Side-chain swaps in a minibinder against ribosomal protein bS6

The target is bS6, a protein of the small ribosomal subunit, here from Flavobacteriales. The site is a face of its beta sheet, together with neighboring loops and a helix near the C-terminus.

Target sequence: MSHYESMFILNPALSEPQVKDAIKKYEDFLKSKGCNIVDVENWGLKKLAYKIQNKLSGFYALIDFEFDGSYENIINLYETELKRDERVMRYLNVSLDKDANAWAVKRRNKLKKEKL

Starting binder, 66 residues: GLEEPVKELRRIAKQKGVEMSEKFARKIIKKFMKNNEAEPSEEDAYIMAVGAFLEVQESPELLKLQ

The predicted pose of the binder on its target:
Amino acid sequence: MSHYESMFILNPALSEPQVKDAIKKYEDFLKSKGCNIVDVENWGLKKLAYKIQNKLSGFYALIDFEFDGSYENIINLYETELKRDERVMRYLNVSLDKDANAWAVKRRNKLKKEKL
Amino acid sequence: GLEEPVKELRRIAKQKGVEMSEKFARKIIKKFMKNNEAEPSEEDAYIMAVGAFLEVQESPELLKLQ
Repeated sequence: MSHYESMFILNPALSEPQVKDAIKKYEDFLKSKGCNIVDVENWGLKKLAYKIQNKLSGFYALIDFEFDGSYENIINLYETELKRDERVMRYLNVSLDKDANAWAVKRRNKLKKEKL
Repeated sequence: GLEEPVKELRRIAKQKGVEMSEKFARKIIKKFMKNNEAEPSEEDAYIMAVGAFLEVQESPELLKLQ
């Protein structure tokens, strides 16, 4: 089982509905490839420490997902879609080792408690 | 502390073919923390590292390492 964290930054000129549509597109894309979606987070508009496309802000989104390691090229297909999407200013997809995955689990549990 | 997000940033960079010194990785993490006016909790270390590397890409500092 491969665990991935996808983080991408969307153009700050997008409306909230457009941001939601973009995140939904990628959630659905990953589901269509047989991935299990573990977490989807919309962080809203954030100030950037490093400019991207000469912009100082962007919408952050996070999708944590997992898939059977026997499905090759899923990450390549996903990155091709992200790269061609004009709404996506930058993306980063990283595999989680067991320590990072354990931290991700702890973080998600903390966030669930805070919603009560 | 800085130890966990710095270690994770170096791991992510290596996964993407970039060898970062500990000193350079600390510089990037500190800038990212200052911009966000936040200190990571233990469980946020990996997210901090991912966000920091995501934003530093194509910066002049990182391009020198490639």

The structures here are computed, and whether a swap strengthens, weakens or maintains binding is likewise a computational prediction, not a measurement.

On the target, the sheet presents M7, I9, W43, Y60, L62, R90, L92 and V94. A loop carrying K47, L48, A49 and Y50 borders it, as does the helix bearing W103, K106, R107 and K110. The binder lays its third helix across the sheet, with its first two helices touching the edges. Each variant is compared with the working design, meaning the best one so far.

The first variant combines E8N, E42P and V50L, and it ranks higher than the start. In helix 3, V50 touched only target M7, while the longer leucine also reaches L92 and V94. The loop proline rests on target W103, which E42 only grazed, and position 8 in helix 1 goes from a faint touch on target A100 to no lasting contact. Fuller coverage of the hydrophobic sheet is a plausible reason, though the credit can't be divided among the swaps. This becomes the working design.

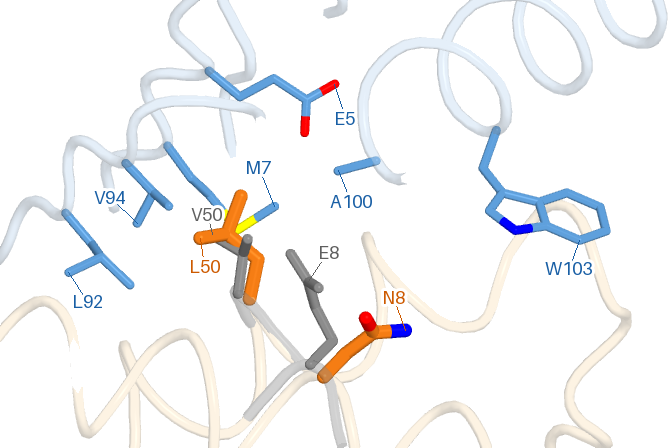
V50L and E8N near target M7, L92, V94, A100 and W103, with old side chains in gray, new ones in orange and target residues in blue. Here and below, any dashes link polar atoms that lie close in one sampled model; the discussion ignores those that don't recur across predictions.

L54M, E55Y and V56R together rank far lower. In the working design these helix 3 residues are heavily engaged. L54 sits among target M7, I9, Y60 and R90 through L92, and V56 leans on target Y50. E55 packs against target L48, Y50 and Y60 and hydrogen bonds to Y60 and the backbone of A49 and Y50. The variant has no reliable modelled pose, so its contacts can't be assessed.

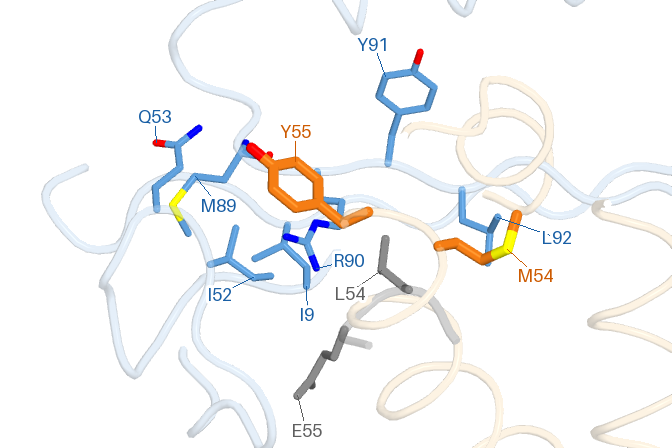
E55Y and L54M laid onto the earlier pose, near target I9, R90, Y91 and L92.

E55T alone is expected to hurt. Threonine makes no stable contact with the target, the binder shifts, and its R11 loses a salt bridge to target D97. Glutamate's length and charge suit it to accepting hydrogen bonds from a loop backbone, and the short, neutral threonine probably can't stand in.

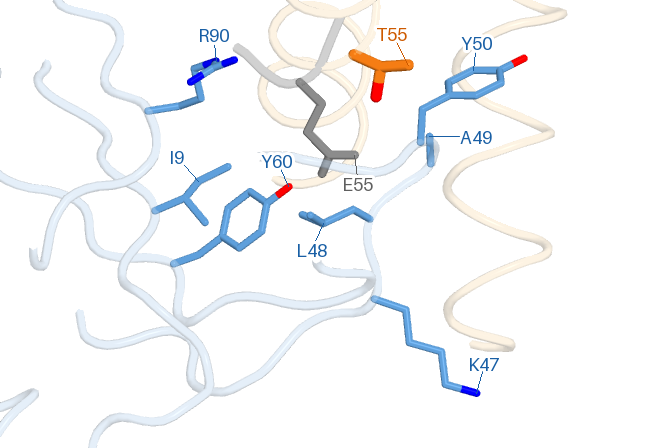
E55T beside target L48, A49, Y50 and Y60.

With F53P, the design ranks much lower. The phenylalanine lay against target L92, and no trustworthy pose emerges for the replacement. Proline removes the aromatic ring and has no backbone NH to donate, so it may also distort helix 3.

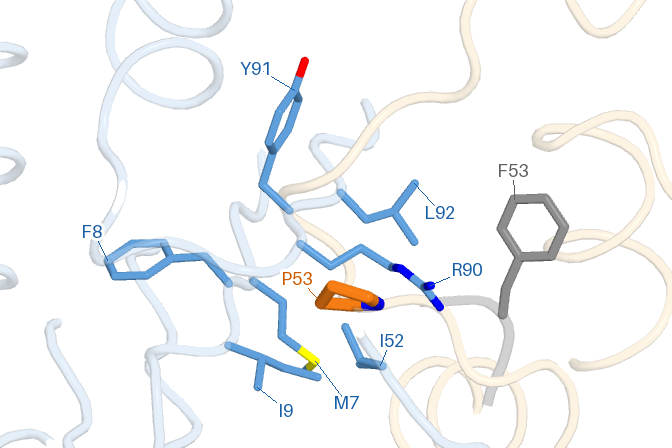
F53P laid onto the earlier pose, near target M7, R90 and L92.

E55M is expected to hurt badly. Methionine touches target A49 but makes none of the glutamate's hydrogen bonds, and binder N35 loses its hold on target K47. Since methionine has ample reach, the missing ingredient appears to be the carboxylate.

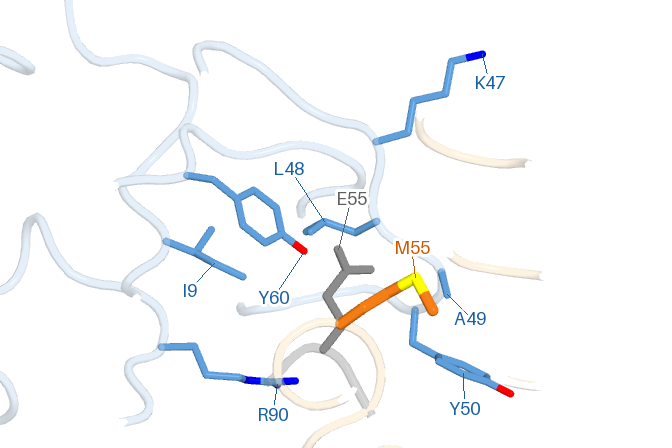
E55M beside target K47, L48, A49, Y50 and Y60.

A variant carrying K31R, E43Q and I47L ranks far below the working design. In helix 2, the arginine keeps the lysine's packing and adds a hydrogen bond to target Y50. Loop position 43 trades target W103, K106 and R107 for K110, giving up a negative charge beside a basic helix. In helix 3, L47 still meets target W43, L62 and R107 but misses M7. Either loss could matter, and the added hydrogen bond doesn't rescue the combination.

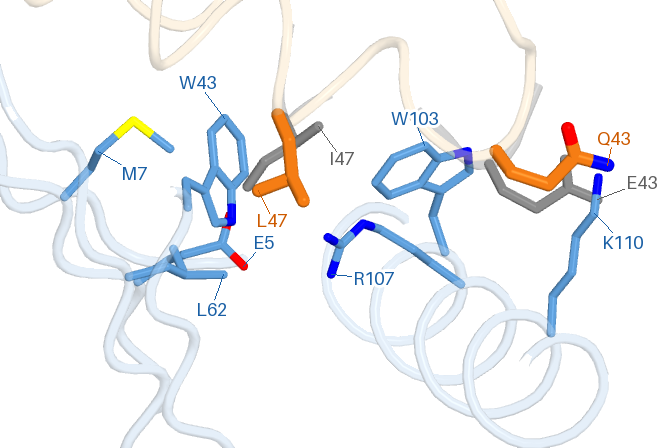
I47L and E43Q with target M7, W43, L62, R107 and K110.

L54D, E55Y and Q57I also rank far lower, and the binder adopts a different pose. Aspartate forms a salt bridge with target R90 and a hydrogen bond to target Y50, but abandons the hydrophobic patch that leucine covered. Y55 finds no steady partner, nor does I57, which replaces a loop glutamine that lay against target R90. Burying a charge is costly, which may help explain the move.

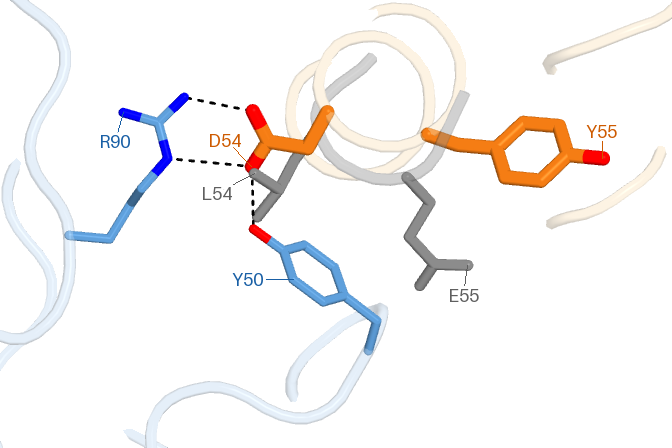
L54D and E55Y near target Y50 and R90, with the old binder laid onto the new pose.

P42D leaves the ranking about where it was. Aspartate rests on target W103 as proline did, suggesting that this loop position doesn't depend on the proline ring. The working design keeps P42.

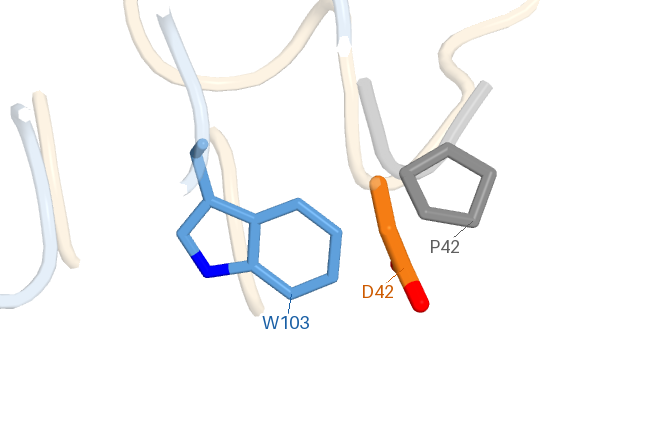
P42D next to target W103.

I28L, in helix 2, is expected to hurt a great deal. Isoleucine only brushed target Y50, whereas leucine packs against it. Binder K31 and E61 gain hydrogen bonds to that loop, but E55 loses its bond to the backbone of target Y50, and N35 loses its bond to that of target K47. The new packing may disturb the way the loop is held.

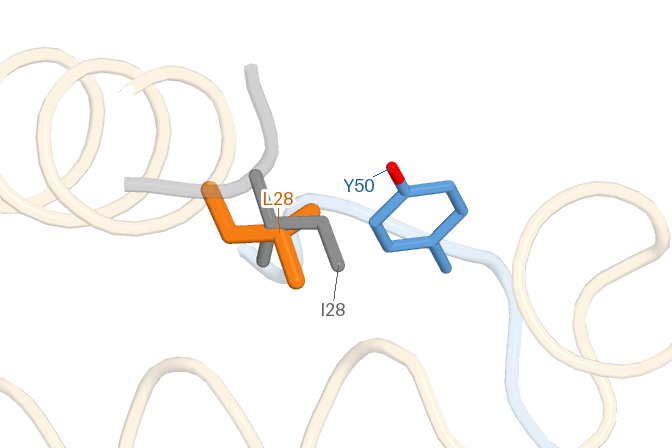
I28L next to target Y50.

The loop swap S59H ranks lower. Serine was in light contact with target Y50, and histidine makes no lasting contact. Binder L54 and E55 both lose backbone hydrogen bonds to target R90, so the larger ring may unsettle the end of helix 3.

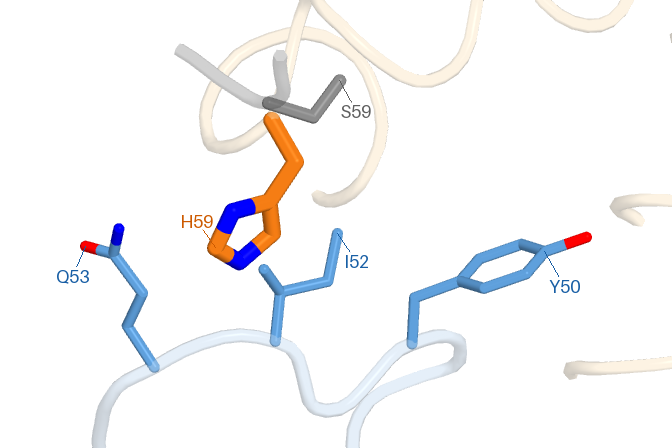
S59H near target Y50, I52 and Q53.

G51A is expected to help. Glycine in helix 3 hardly reached target M7 and Y60, and alanine's methyl group packs against both. It probably fills a small gap, and alanine also favors a helix more than glycine does. Elsewhere, binder E4 and A45 take over from P42 against target W103, and Q15 replaces I12 against target V94. A51 joins the working design.

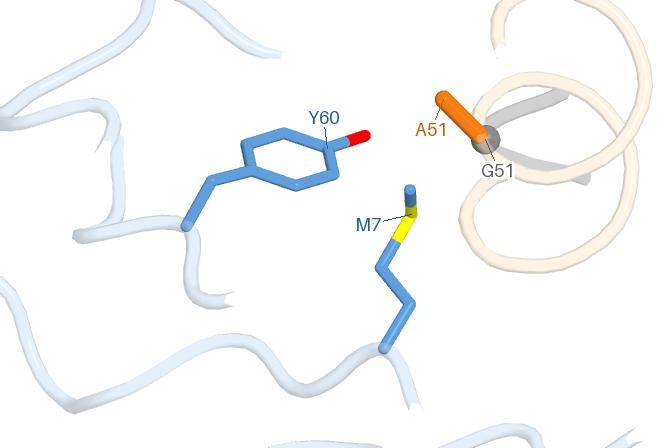
G51A with target M7 and Y60.

I28V makes no appreciable difference to the ranking, and I28 stays. Valine skims target Y50 just as isoleucine does. Both branch at the beta carbon and leucine does not, so shape may matter more here than size.

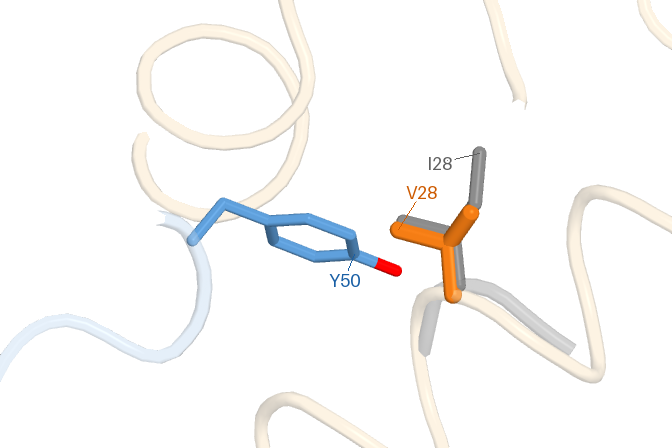
I28V next to target Y50.

E55T, now on the A51 background, ranks far lower. This time threonine touches target L48 and A49, but the glutamate's hydrogen bonds are again missing, and binder Q15 loses its bond to target S95. The improved packing nearby doesn't seem to make the carboxylate dispensable.

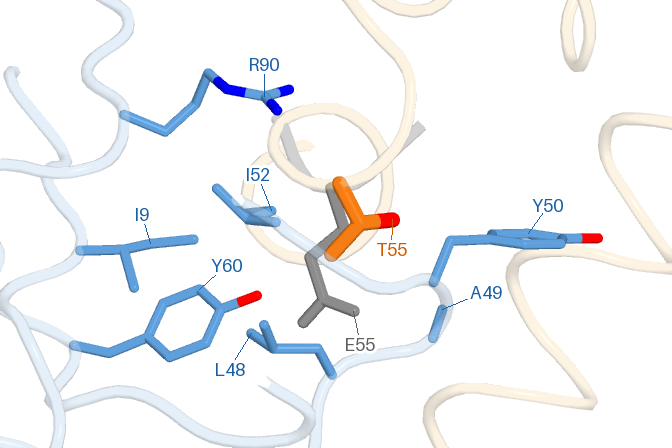
E55T beside target L48, A49, Y50, Y60 and R90.

Together, N35L, V56I and Q57I are expected to hurt. In helix 2, leucine lies along target K47, L48 and A49 but cannot make the asparagine's hydrogen bond to the K47 backbone. I56 keeps the contact with target Y50, while I57 stays against target R90 without the earlier backbone hydrogen bond. Binder E4, A45 and Y46 also come off target W103. Trading polar bonds for hydrophobic contact may be part of the cost.

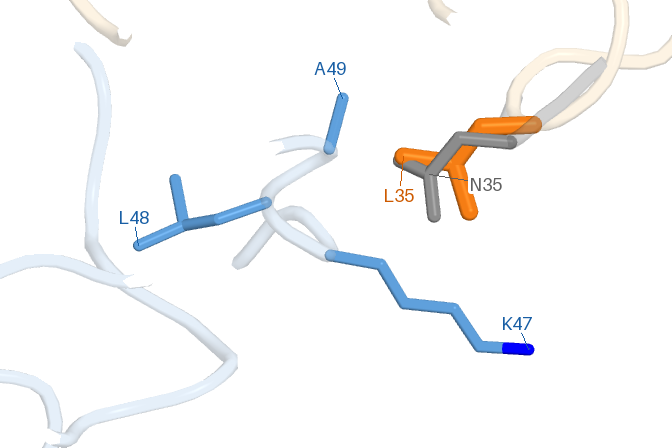
N35L along target K47, L48 and A49.

The combination of E4P, D44I and L50Y ranks much lower. Proline in helix 1 keeps the contact with target W103, and tyrosine retains the leucine's partners while adding a hydrogen bond to target E5. In the loop, isoleucine gives up the D44 salt bridge to target R107 for a faint touch on target L111. That lost charge pair is one suspect and crowding by tyrosine is another, but neither is tested alone.

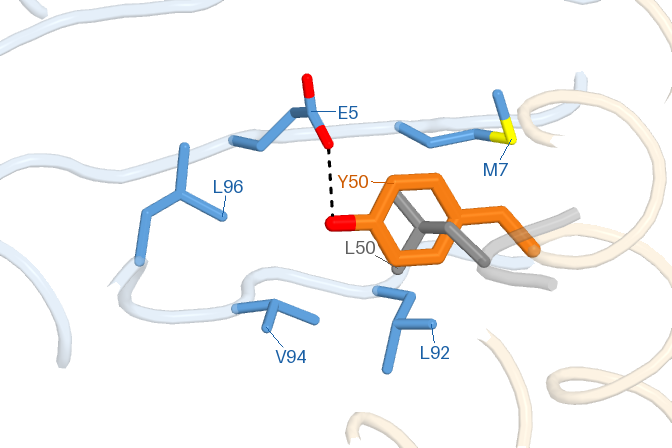
L50Y with target E5, M7, L92, V94 and L96.

I28M, D44W and L54F are expected to hurt severely. Methionine loses even the light touch on target Y50, and tryptophan lies on target W43 and R107 in place of the salt bridge. Phenylalanine reaches target F8 but loses M7 and the backbone hydrogen bond to R90. The rings may be too bulky for these spots, although the swaps can't be judged separately.

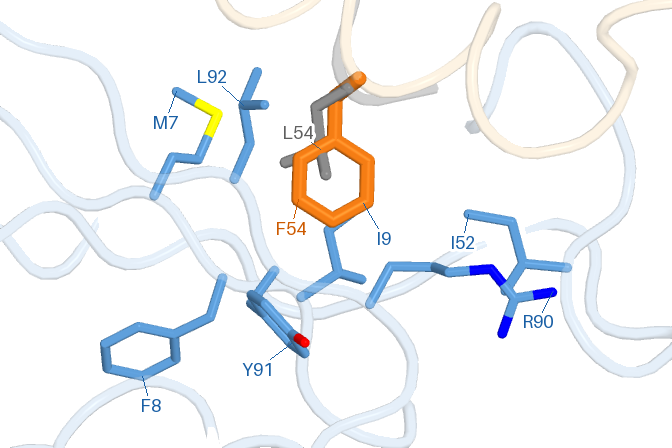
L54F among target M7, F8, I9, R90 and L92.

E58D ranks about level with the working design and isn't carried forward. The loop glutamate only grazed target R90, while aspartate forms a salt bridge with it. A charge pair at the rim competes with water, which could be why it adds so little.

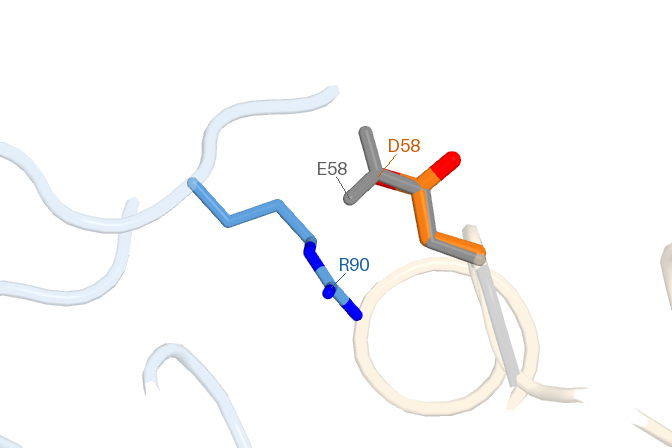
E58D next to target R90.

With N8L, E55A and V56I, the ranking falls far lower. Position 8 loses a slight touch on target W103, and I56 sits on target Y50 as valine did. Alanine at 55 only brushes the target loop and Y60, with none of the glutamate's hydrogen bonds. Given the single swaps at 55, that is the likeliest cause.

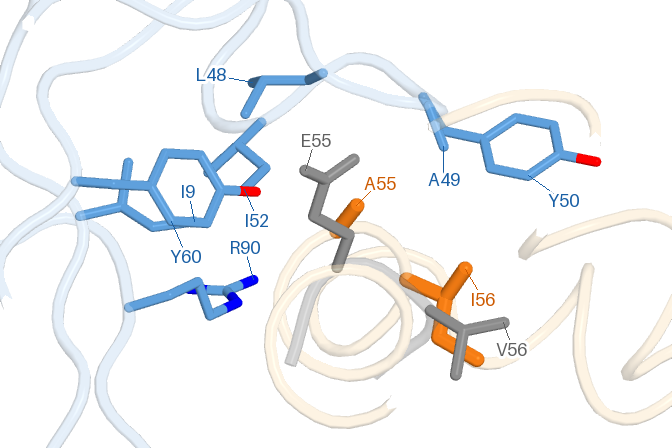
E55A and V56I near target L48, A49, Y50 and Y60.

The best design overall carries E8N, E42P, V50L and G51A. It ranks far higher than the start, and its interface is predicted with confidence.

Final sequence: GLEEPVKNLRRIAKQKGVEMSEKFARKIIKKFMKNNEAEPSPEDAYIMALAAFLEVQESPELLKLQ

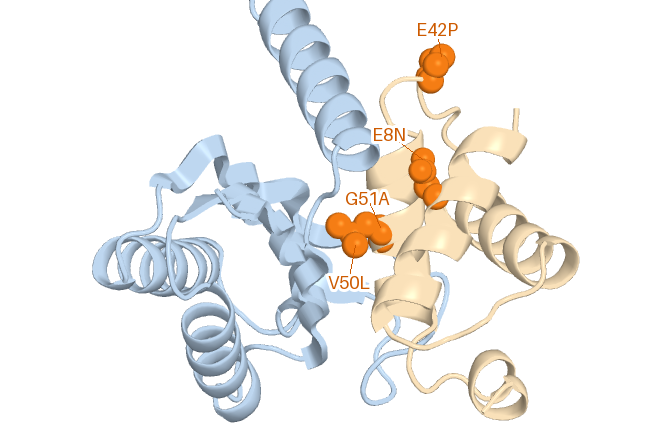
The final complex, with the target in pale blue, the binder in pale orange and the side chains that differ from the start as orange spheres.

For this target, the predictions favor a helix with closely fitted hydrophobic side chains on the sheet. Binder I47, L50, A51 and L54 surround target M7, and F53 covers target L92. Alanine at 51 is supported by a single swap, while the leucines at 50 and 54 and the isoleucine at 47 rest on combined ones. The clearest polar preference is glutamate at 55, bonded to target Y60 and the backbone of A49 and Y50, since every variant replacing it ranks lower.

Around that core, the favored design has N35 bonded to the backbone of target K47, D44 paired with target R107, and R11, Q15 and K16 along the target's L92 to D97 stretch, though none of these is changed alone. Position 28 tolerates isoleucine or valine, 42 proline or aspartate, and 58 either acid. The predictions argue against proline at 53, leucine at 28 and histidine at 59, and more tentatively against a charge or a large ring at 54. They also discourage gaining contacts at the expense of the hydrogen bonds to the target's K47 to Y50 loop.